# Design review: a minibinder for a Micropruina glycogenica acetyltransferase

The target is an acetyltransferase (GNAT) family protein from Micropruina glycogenica.

Target sequence: MSARCTLILRPLTAADEVPMRRMQAELAAEGFDLLPEGHTWAEVMGRAEREASGVDLEPGRVRADFLVAEVGRDVVGRASVRYALTDWLHHYGGHIGYAVAPAHRLKGYAGEMLRQSLQRLAAAGVDRALVTCDEGNVGSARVIEGAGGVLENVVDVGGGLMRRRYWIDVFTHA

Starting binder sequence: MTFEELISQLPEEDRKLVLEKVAEQGTEKARKVVKAIVMLALSKGLVKNIEELLEYIDIKFEDTKEMQN

This is the structural model for those sequences.
Amino acid sequence: MSARCTLILRPLTAADEVPMRRMQAELAAEGFDLLPEGHTWAEVMGRAEREASGVDLEPGRVRADFLVAEVGRDVVGRASVRYALTDWLHHYGGHIGYAVAPAHRLKGYAGEMLRQSLQRLAAAGVDRALVTCDEGNVGSARVIEGAGGVLENVVDVGGGLMRRRYWIDVFTHA
Amino acid sequence: MTFEELISQLPEEDRKLVLEKVAEQGTEKARKVVKAIVMLALSKGLVKNIEELLEYIDIKFEDTKEMQN
Repeated sequence: MSARCTLILRPLTAADEVPMRRMQAELAAEGFDLLPEGHTWAEVMGRAEREASGVDLEPGRVRADFLVAEVGRDVVGRASVRYALTDWLHHYGGHIGYAVAPAHRLKGYAGEMLRQSLQRLAAAGVDRALVTCDEGNVGSARVIEGAGGVLENVVDVGGGLMRRRYWIDVFTHA
Repeated sequence: MTFEELISQLPEEDRKLVLEKVAEQGTEKARKVVKAIVMLALSKGLVKNIEELLEYIDIKFEDTKEMQN
């Protein structure tokens, strides 16, 4: 039934609101909201557009792509690609963050999202990507290591949060 | 320093606001993330006052929504 389709990373559109808010609700059950409740979709898209352009950023924000992951007609996940590191990103978030909606996991989508995100960093002249995951997140660790991630350390980033911090040479994905 | 040690250095009213921000989170992971953000901001001197700290938390909390398996 499902067509064989390539995973595409793309900006938000007006049509994405329902599936993205659904994914936000699913991911909130696992720890965090992806998008704040109650914000208009126009505001959400406008914020993503400003961050992608790098113009008029709020203090503490960096140029970043907020990308929907789509396979066929399905929204399957989200990637965030940050082109510079703040203290917090260097400490916790890294250059690349990604989430795969629970119903779409274990299909190789995380690895493909990571690969395409690395290509975006390479095109922008970033030589090495910092990618992190929770210490116990074996799935993420395997994805990162499969992309050539070399573990730098495992740190308590504060409050008992243990993070694996990996560096990936982006040229291996050109 | 532990989270408790760092926030003990704040005025009592500021400490209470930080603890409220932690307690508002619906999951233990989210509460730990808020604590980690506070610890980084205070230990590196990234904010000047409680108003800046609360804003810093909100800004950085959006960067933490990374899920994977």

All structures and binding effects here are computational predictions, with no experimental measurements behind them.

1. With L40F and E66G, the binder is predicted to bind more tightly, and this variant becomes the baseline. In the binder's third helix, F40 rests on the target's D87, W88 and H91, as leucine did. In the C-terminal tail, G66 trades a salt bridge with target R82 for a backbone hydrogen bond to target R78, and binder N69 gains contacts with target I96 and C133. Glycine's flexibility may help the tail settle, but neither substitution can be credited alone.

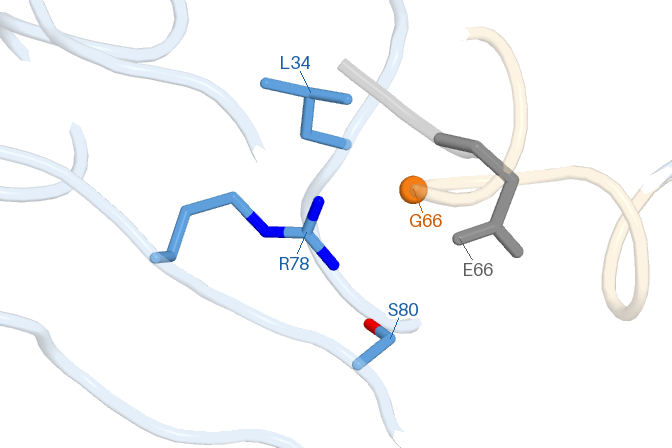
E66G near target L34, R78 and S80, with the old binder laid onto the new pose; the old side chain is gray, the new one orange and target residues blue. The close-ups each come from a single predicted structure, whose polar contacts are dashed; some don't hold up in repeat predictions, and the text doesn't count them.

2. The binder bearing M67D is predicted to engage the target more tightly than the baseline does, and the substitution is kept. The methionine in the tail lay against target R82, G93 and H95 through G97. Aspartate keeps the G97 contact and forms salt bridges with R78 and R82, both on target strands. This pair of arginines appears to favor a negative charge over a larger hydrophobic group.

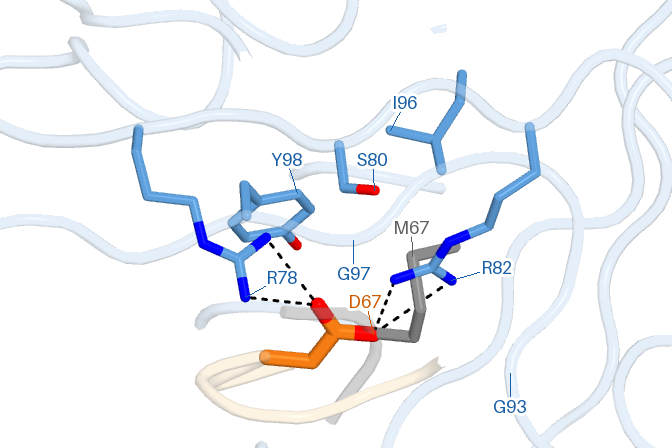
M67D with target R78, R82, G93, I96, G97 and Y98.

3. The predicted outcome of K29R, I59V and T64V is a large gain in binding, and all three carry forward. In the third helix, R29 keeps lysine's salt bridge with target D134, still near the like charge of R163, and adds packing on F32 and a hydrogen bond to Y92. In the fourth helix, the binder's new valines retain the old contacts: a backbone hydrogen bond to target R61 at 59 and packing on target Y92 at 64. A fully nonpolar side chain may suit that ring better than threonine, though the contacts do not establish which substitution matters most.

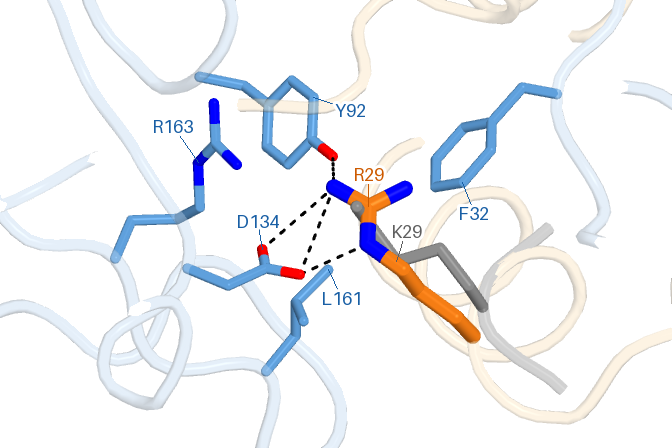
K29R with target F32, Y92, D134, L161 and R163.

4. With F40N and E62Y, the binder is expected to bind far more loosely, so the baseline stands. Small, polar N40 only grazes target W88, where phenylalanine covered three residues. In the fourth helix, Y62 gives up the salt bridge with target R47 to lie against L35, P36, R61 and F66. Both the uncovered aromatic patch and the lost charge pair are plausible costs.

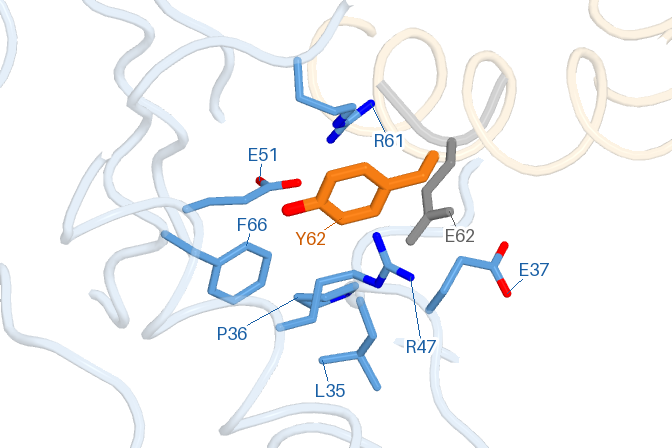
E62Y with target L35, P36, E37, R47, E51, R61 and F66.

5. The binder bearing R29E, K32R, E62D and Q68N is predicted to engage the target far less tightly than the baseline does, and is set aside. E29 puts a negative charge beside target D134, turning a salt bridge into likely repulsion, and loses the bond to Y92. Binder R32 still touches target L161, while D62 pairs with target R47 and R61 but lies near E51. In the tail, N68 bonds to target R105 in place of the V100 backbone. The charge reversal is the likeliest cause, though it is not isolated.

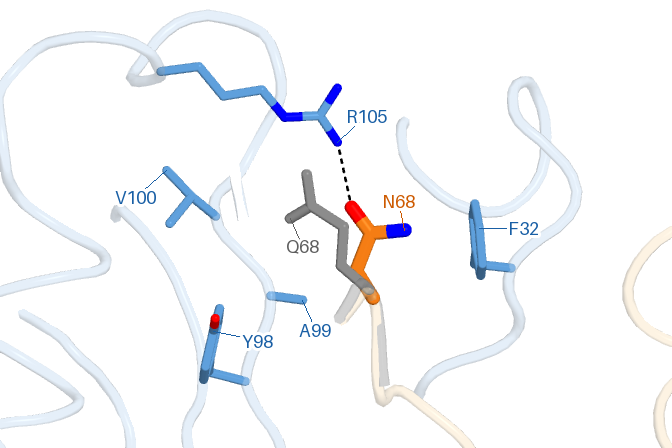
Q68N with target F32, Y98, A99, V100 and R105.

6. The predicted outcome of I37V and D67P is a large loss of binding, and neither is kept. In the third helix, V37 still touches target W88. P67 has no lasting contact, forfeiting both salt bridges with target R78 and R82, and the binder's pose shifts. Proline carries no charge and restricts the backbone, either of which could unseat the tail.

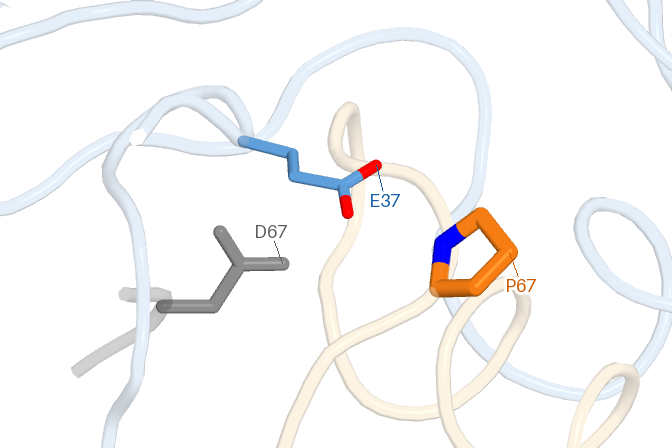
D67P near target E37, with the old binder laid onto the new pose.

7. With T27S, K60E, F61Y and E62D, modelled binding is tighter, and the variant becomes the baseline. S27, in the loop before the third helix, adds a hydrogen bond to the target's G31 backbone. In the fourth helix, Y61 packs against and hydrogen-bonds to target D33, probably through the hydroxyl, where phenylalanine had no stable contact. Binder D62 adds a salt bridge with target R61 to the one with R47, despite nearby E51. Binder E60 loses lysine's bond to the target's G60 backbone but stays on W88. The new polar contacts may share the credit.

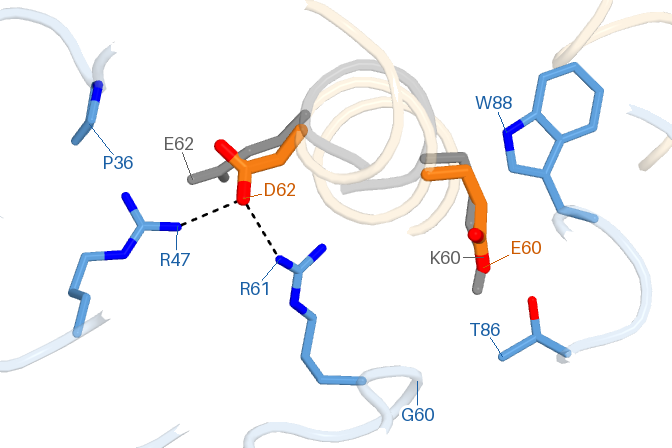
K60E and E62D with target P36, R47, G60, R61, T86 and W88.

8. The binder bearing L6A and D63N is predicted to engage the target more tightly than the baseline does, and replaces it. Position 6, in the first helix, makes no persistent target contact as either residue. In the fourth helix, N63 loses aspartate's salt bridge with target R61 but keeps its backbone bond to R82 and packing on L89. Nearby, binder E60 gains a hydrogen bond to target T86, and binder D62 loses target R47. These exchanges do not clearly explain the gain, although removing one of several clustered acids may ease repulsion within the binder.

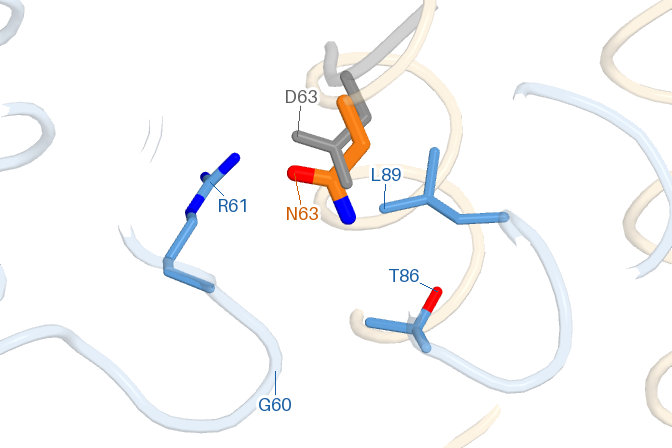
D63N with target G60, R61, T86 and L89.

9. The predicted outcome of V33F and Q68I is a loss of binding, so the baseline is unchanged. In the third helix, F33 packs on target Y92, which valine only brushed, but binder K32 loses target G159 and L161, and binder A36 loses W88. The ring may be too bulky for the helix to sit close. In the tail, I68 adds packing on target L27 but cannot make glutamine's side-chain hydrogen bond to the V100 backbone.

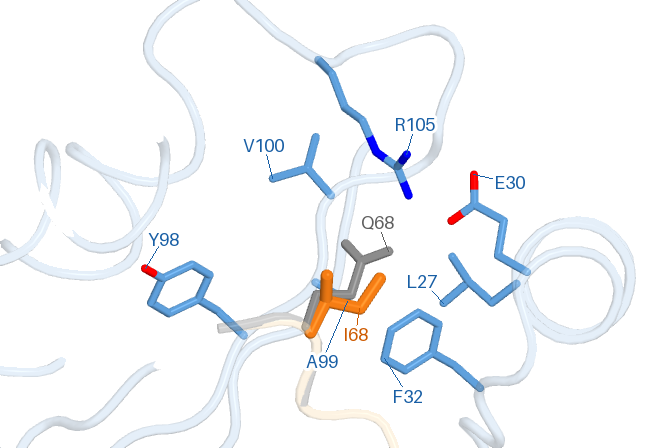
Q68I with target L27, E30, F32, Y98, A99, V100 and R105.

10. With F40W and Y61F, the binder is predicted to bind more loosely, and both are dropped. W40 touches the same target D87, W88 and H91, so its larger ring finds no new partner. Binder F61 loses its hold on target D33, and binder S27 comes away from target G31. This supports a role for the tyrosine hydroxyl, though tryptophan's bulk could also contribute.

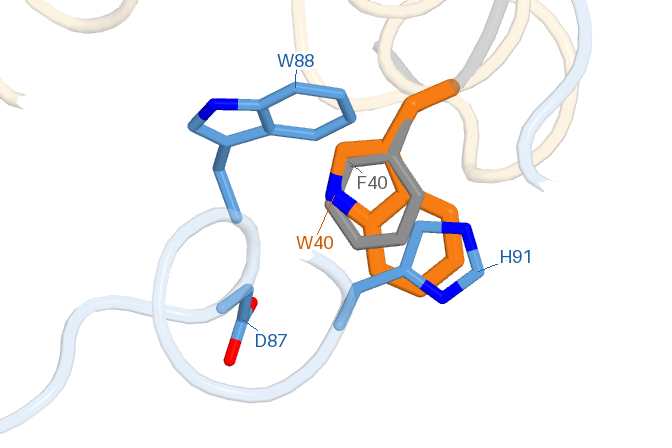
F40W with target D87, W88 and H91.

11. The binder bearing M39F, L46I, E60L and N63D is predicted to engage the target less tightly than the baseline does, and is not kept. In the third helix, F39 adds target V157 to the existing G158 contact, while I46, in a loop, loses a marginal contact with target D87. L60 stays on target W88 but loses the hydrogen bond to T86, and D63 forms salt bridges with target R61 and R82. The added contacts evidently do not offset the costs, which may include the T86 bond and binder S27's contact with target G31.

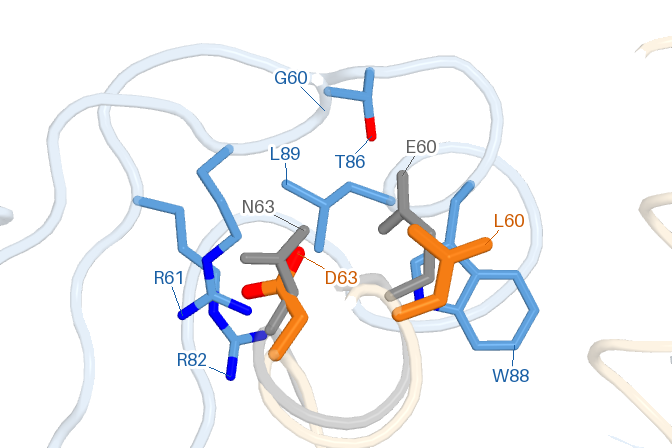
N63D and E60L with target G60, R61, R82, T86, W88 and L89.

12. The predicted outcome of R29Q, D62L and G66A is a loss of binding, and the baseline stays. Q29 lies against target G31 and F32 but loses the D134 salt bridge and the Y92 hydrogen bond. L62 exchanges its salt bridge with target R61 for packing on E37. A66 keeps glycine's backbone bonds and adds a contact with target L34. Removing two charge pairs is the most plausible explanation.

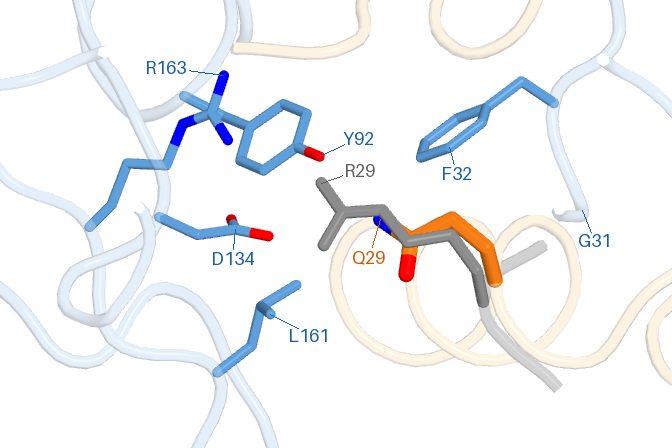
R29Q with target G31, F32, Y92, D134, L161 and R163.

13. With F40L and K65R, predicted binding is about the same, and the baseline is retained. L40 covers the same three target residues as phenylalanine. In the tail, R65 extends lysine's packing from target D33 along to P36 and forms a salt bridge with D33, while losing the hydrogen bond to the L35 backbone. Either both substitutions are tolerated or their effects cancel.

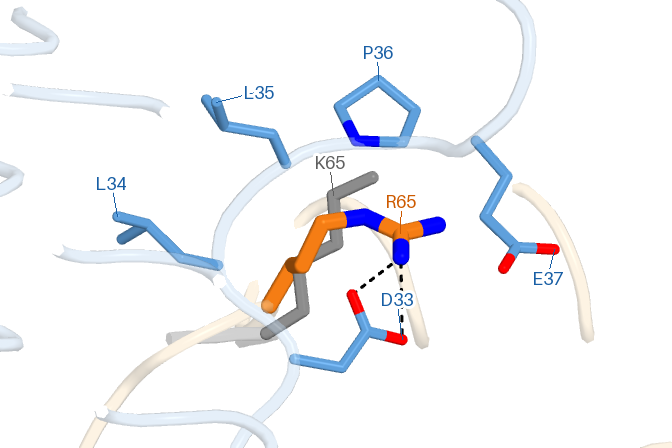
K65R with target D33, L34, L35, P36 and E37.

14. The binder bearing A36M, Y56S, N63S and K65R is predicted to engage the target far less tightly than the baseline does, and is discarded. It cannot be placed on the target reliably, so its contacts are unknown. In the baseline, A36 of the third helix sits against target W88, V157 and G158, where methionine may not fit. The serines also replace Y56, which skims target W88, and N63, which packs on target L89. R65 was compatible with the previous variant, making it a less likely cause.

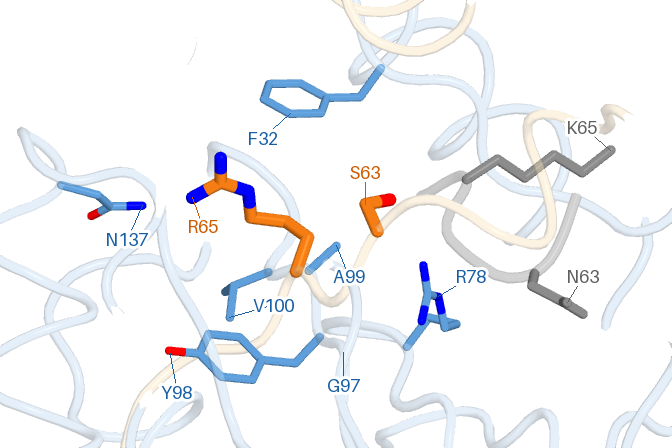
K65R and N63S with target F32, R78, Y98, A99, V100 and N137, with the variant laid onto the earlier design's pose.

15. The predicted outcome of R29K is no real change in binding, so arginine stays. Lysine keeps the salt bridge with target D134 and loses the F32 and Y92 contacts. Together with the glutamate and glutamine variants, this suggests that positive charge is what matters here. It also argues against crediting the large gain in variant 3 to arginine alone.

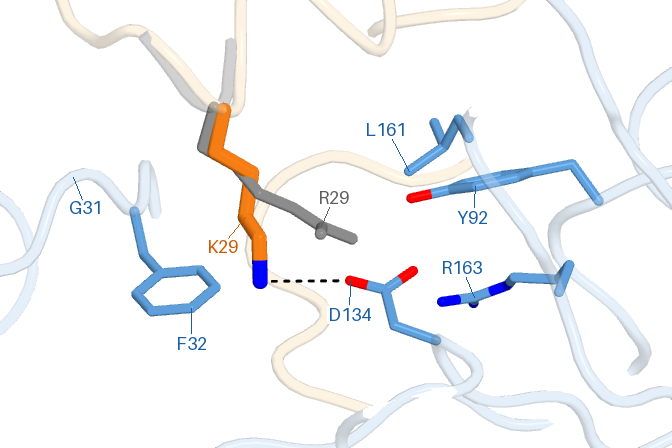
R29K with target G31, F32, Y92, D134, L161 and R163.

16. With V33L, the binder is expected to bind much like the baseline, which is kept. Leucine packs on target W88, Y92 and L161, all of which valine touched only lightly. However, binder A36 loses target W88 and binder S27 loses target G31, so fuller packing here may be offset elsewhere.

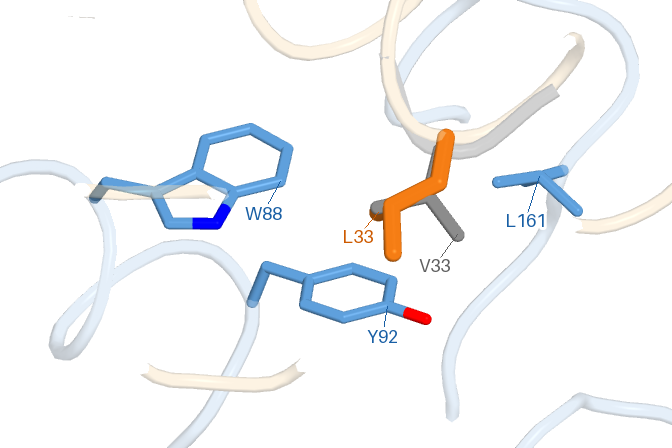
V33L with target W88, Y92 and L161.

17. The binder bearing M39I, Y56F, E60I and D67F is predicted to engage the target far less tightly than the baseline does, and none is adopted. I39 keeps the contact with target G158, F56 loses its slight contact with W88, and I60 stays on W88 but loses T86. F67 rests on target R82, giving up both salt bridges. That loss is probably a major cost, since methionine and proline also fare worse here than aspartate.

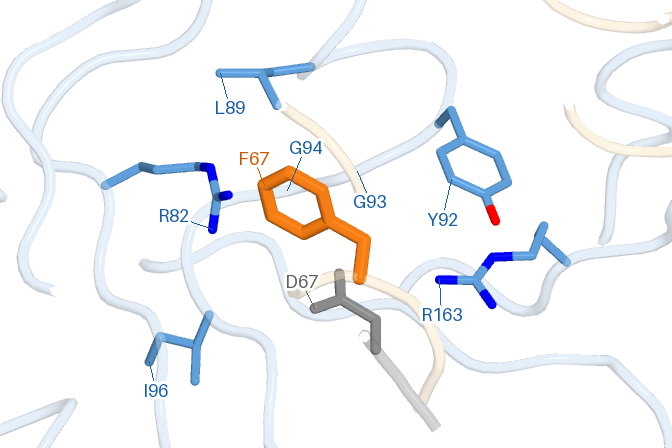
D67F with target R82, L89, Y92, G93, I96 and R163.

The best design is variant 8, which is predicted to bind far more tightly than the start and has a confidently modelled interface. It carries L6A, T27S, K29R, L40F, I59V, K60E, F61Y, E62D, D63N, T64V, E66G and M67D.

Final binder sequence: MTFEEAISQLPEEDRKLVLEKVAEQGSERARKVVKAIVMFALSKGLVKNIEELLEYIDVEYDNVKGDQN

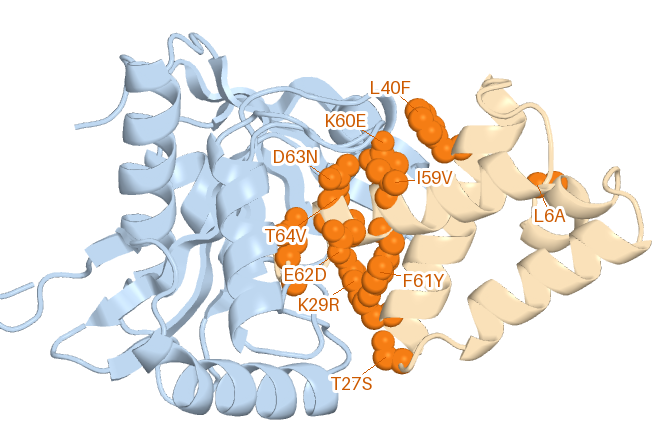
The whole final complex, with the target pale blue, the binder pale orange and side chains that differ from the start as orange spheres.

The predictions favor a binder that meets this target with two helices and a polar tail. The clearest preference is aspartate at binder position 67, paired with target R78 and R82. The rest of the tail does well with glycine at 66, and with Q68 and N69 hydrogen-bonding to the target backbone around Y98.

On the third helix, the predictions favor arginine or lysine at 29, facing target D134. Hydrophobic side chains of suitable size meet the region around target W88: valine or leucine at 33, a small alanine at 36, isoleucine at 37, and phenylalanine or possibly leucine at 40. On the fourth, they favor E60 bonded to target T86, Y61 to target D33, D62 paired with target R61, a neutral N63, and V64 against target Y92.

The changes to avoid are removing the charge at 29 or 67, adding bulk at 36, placing a small polar residue at 40, and trading the polar contacts at 60, 61, 62 or 68 for hydrophobic ones. These warnings rest mostly on variants with several substitutions, so each is less certain than the predicted benefit of D67.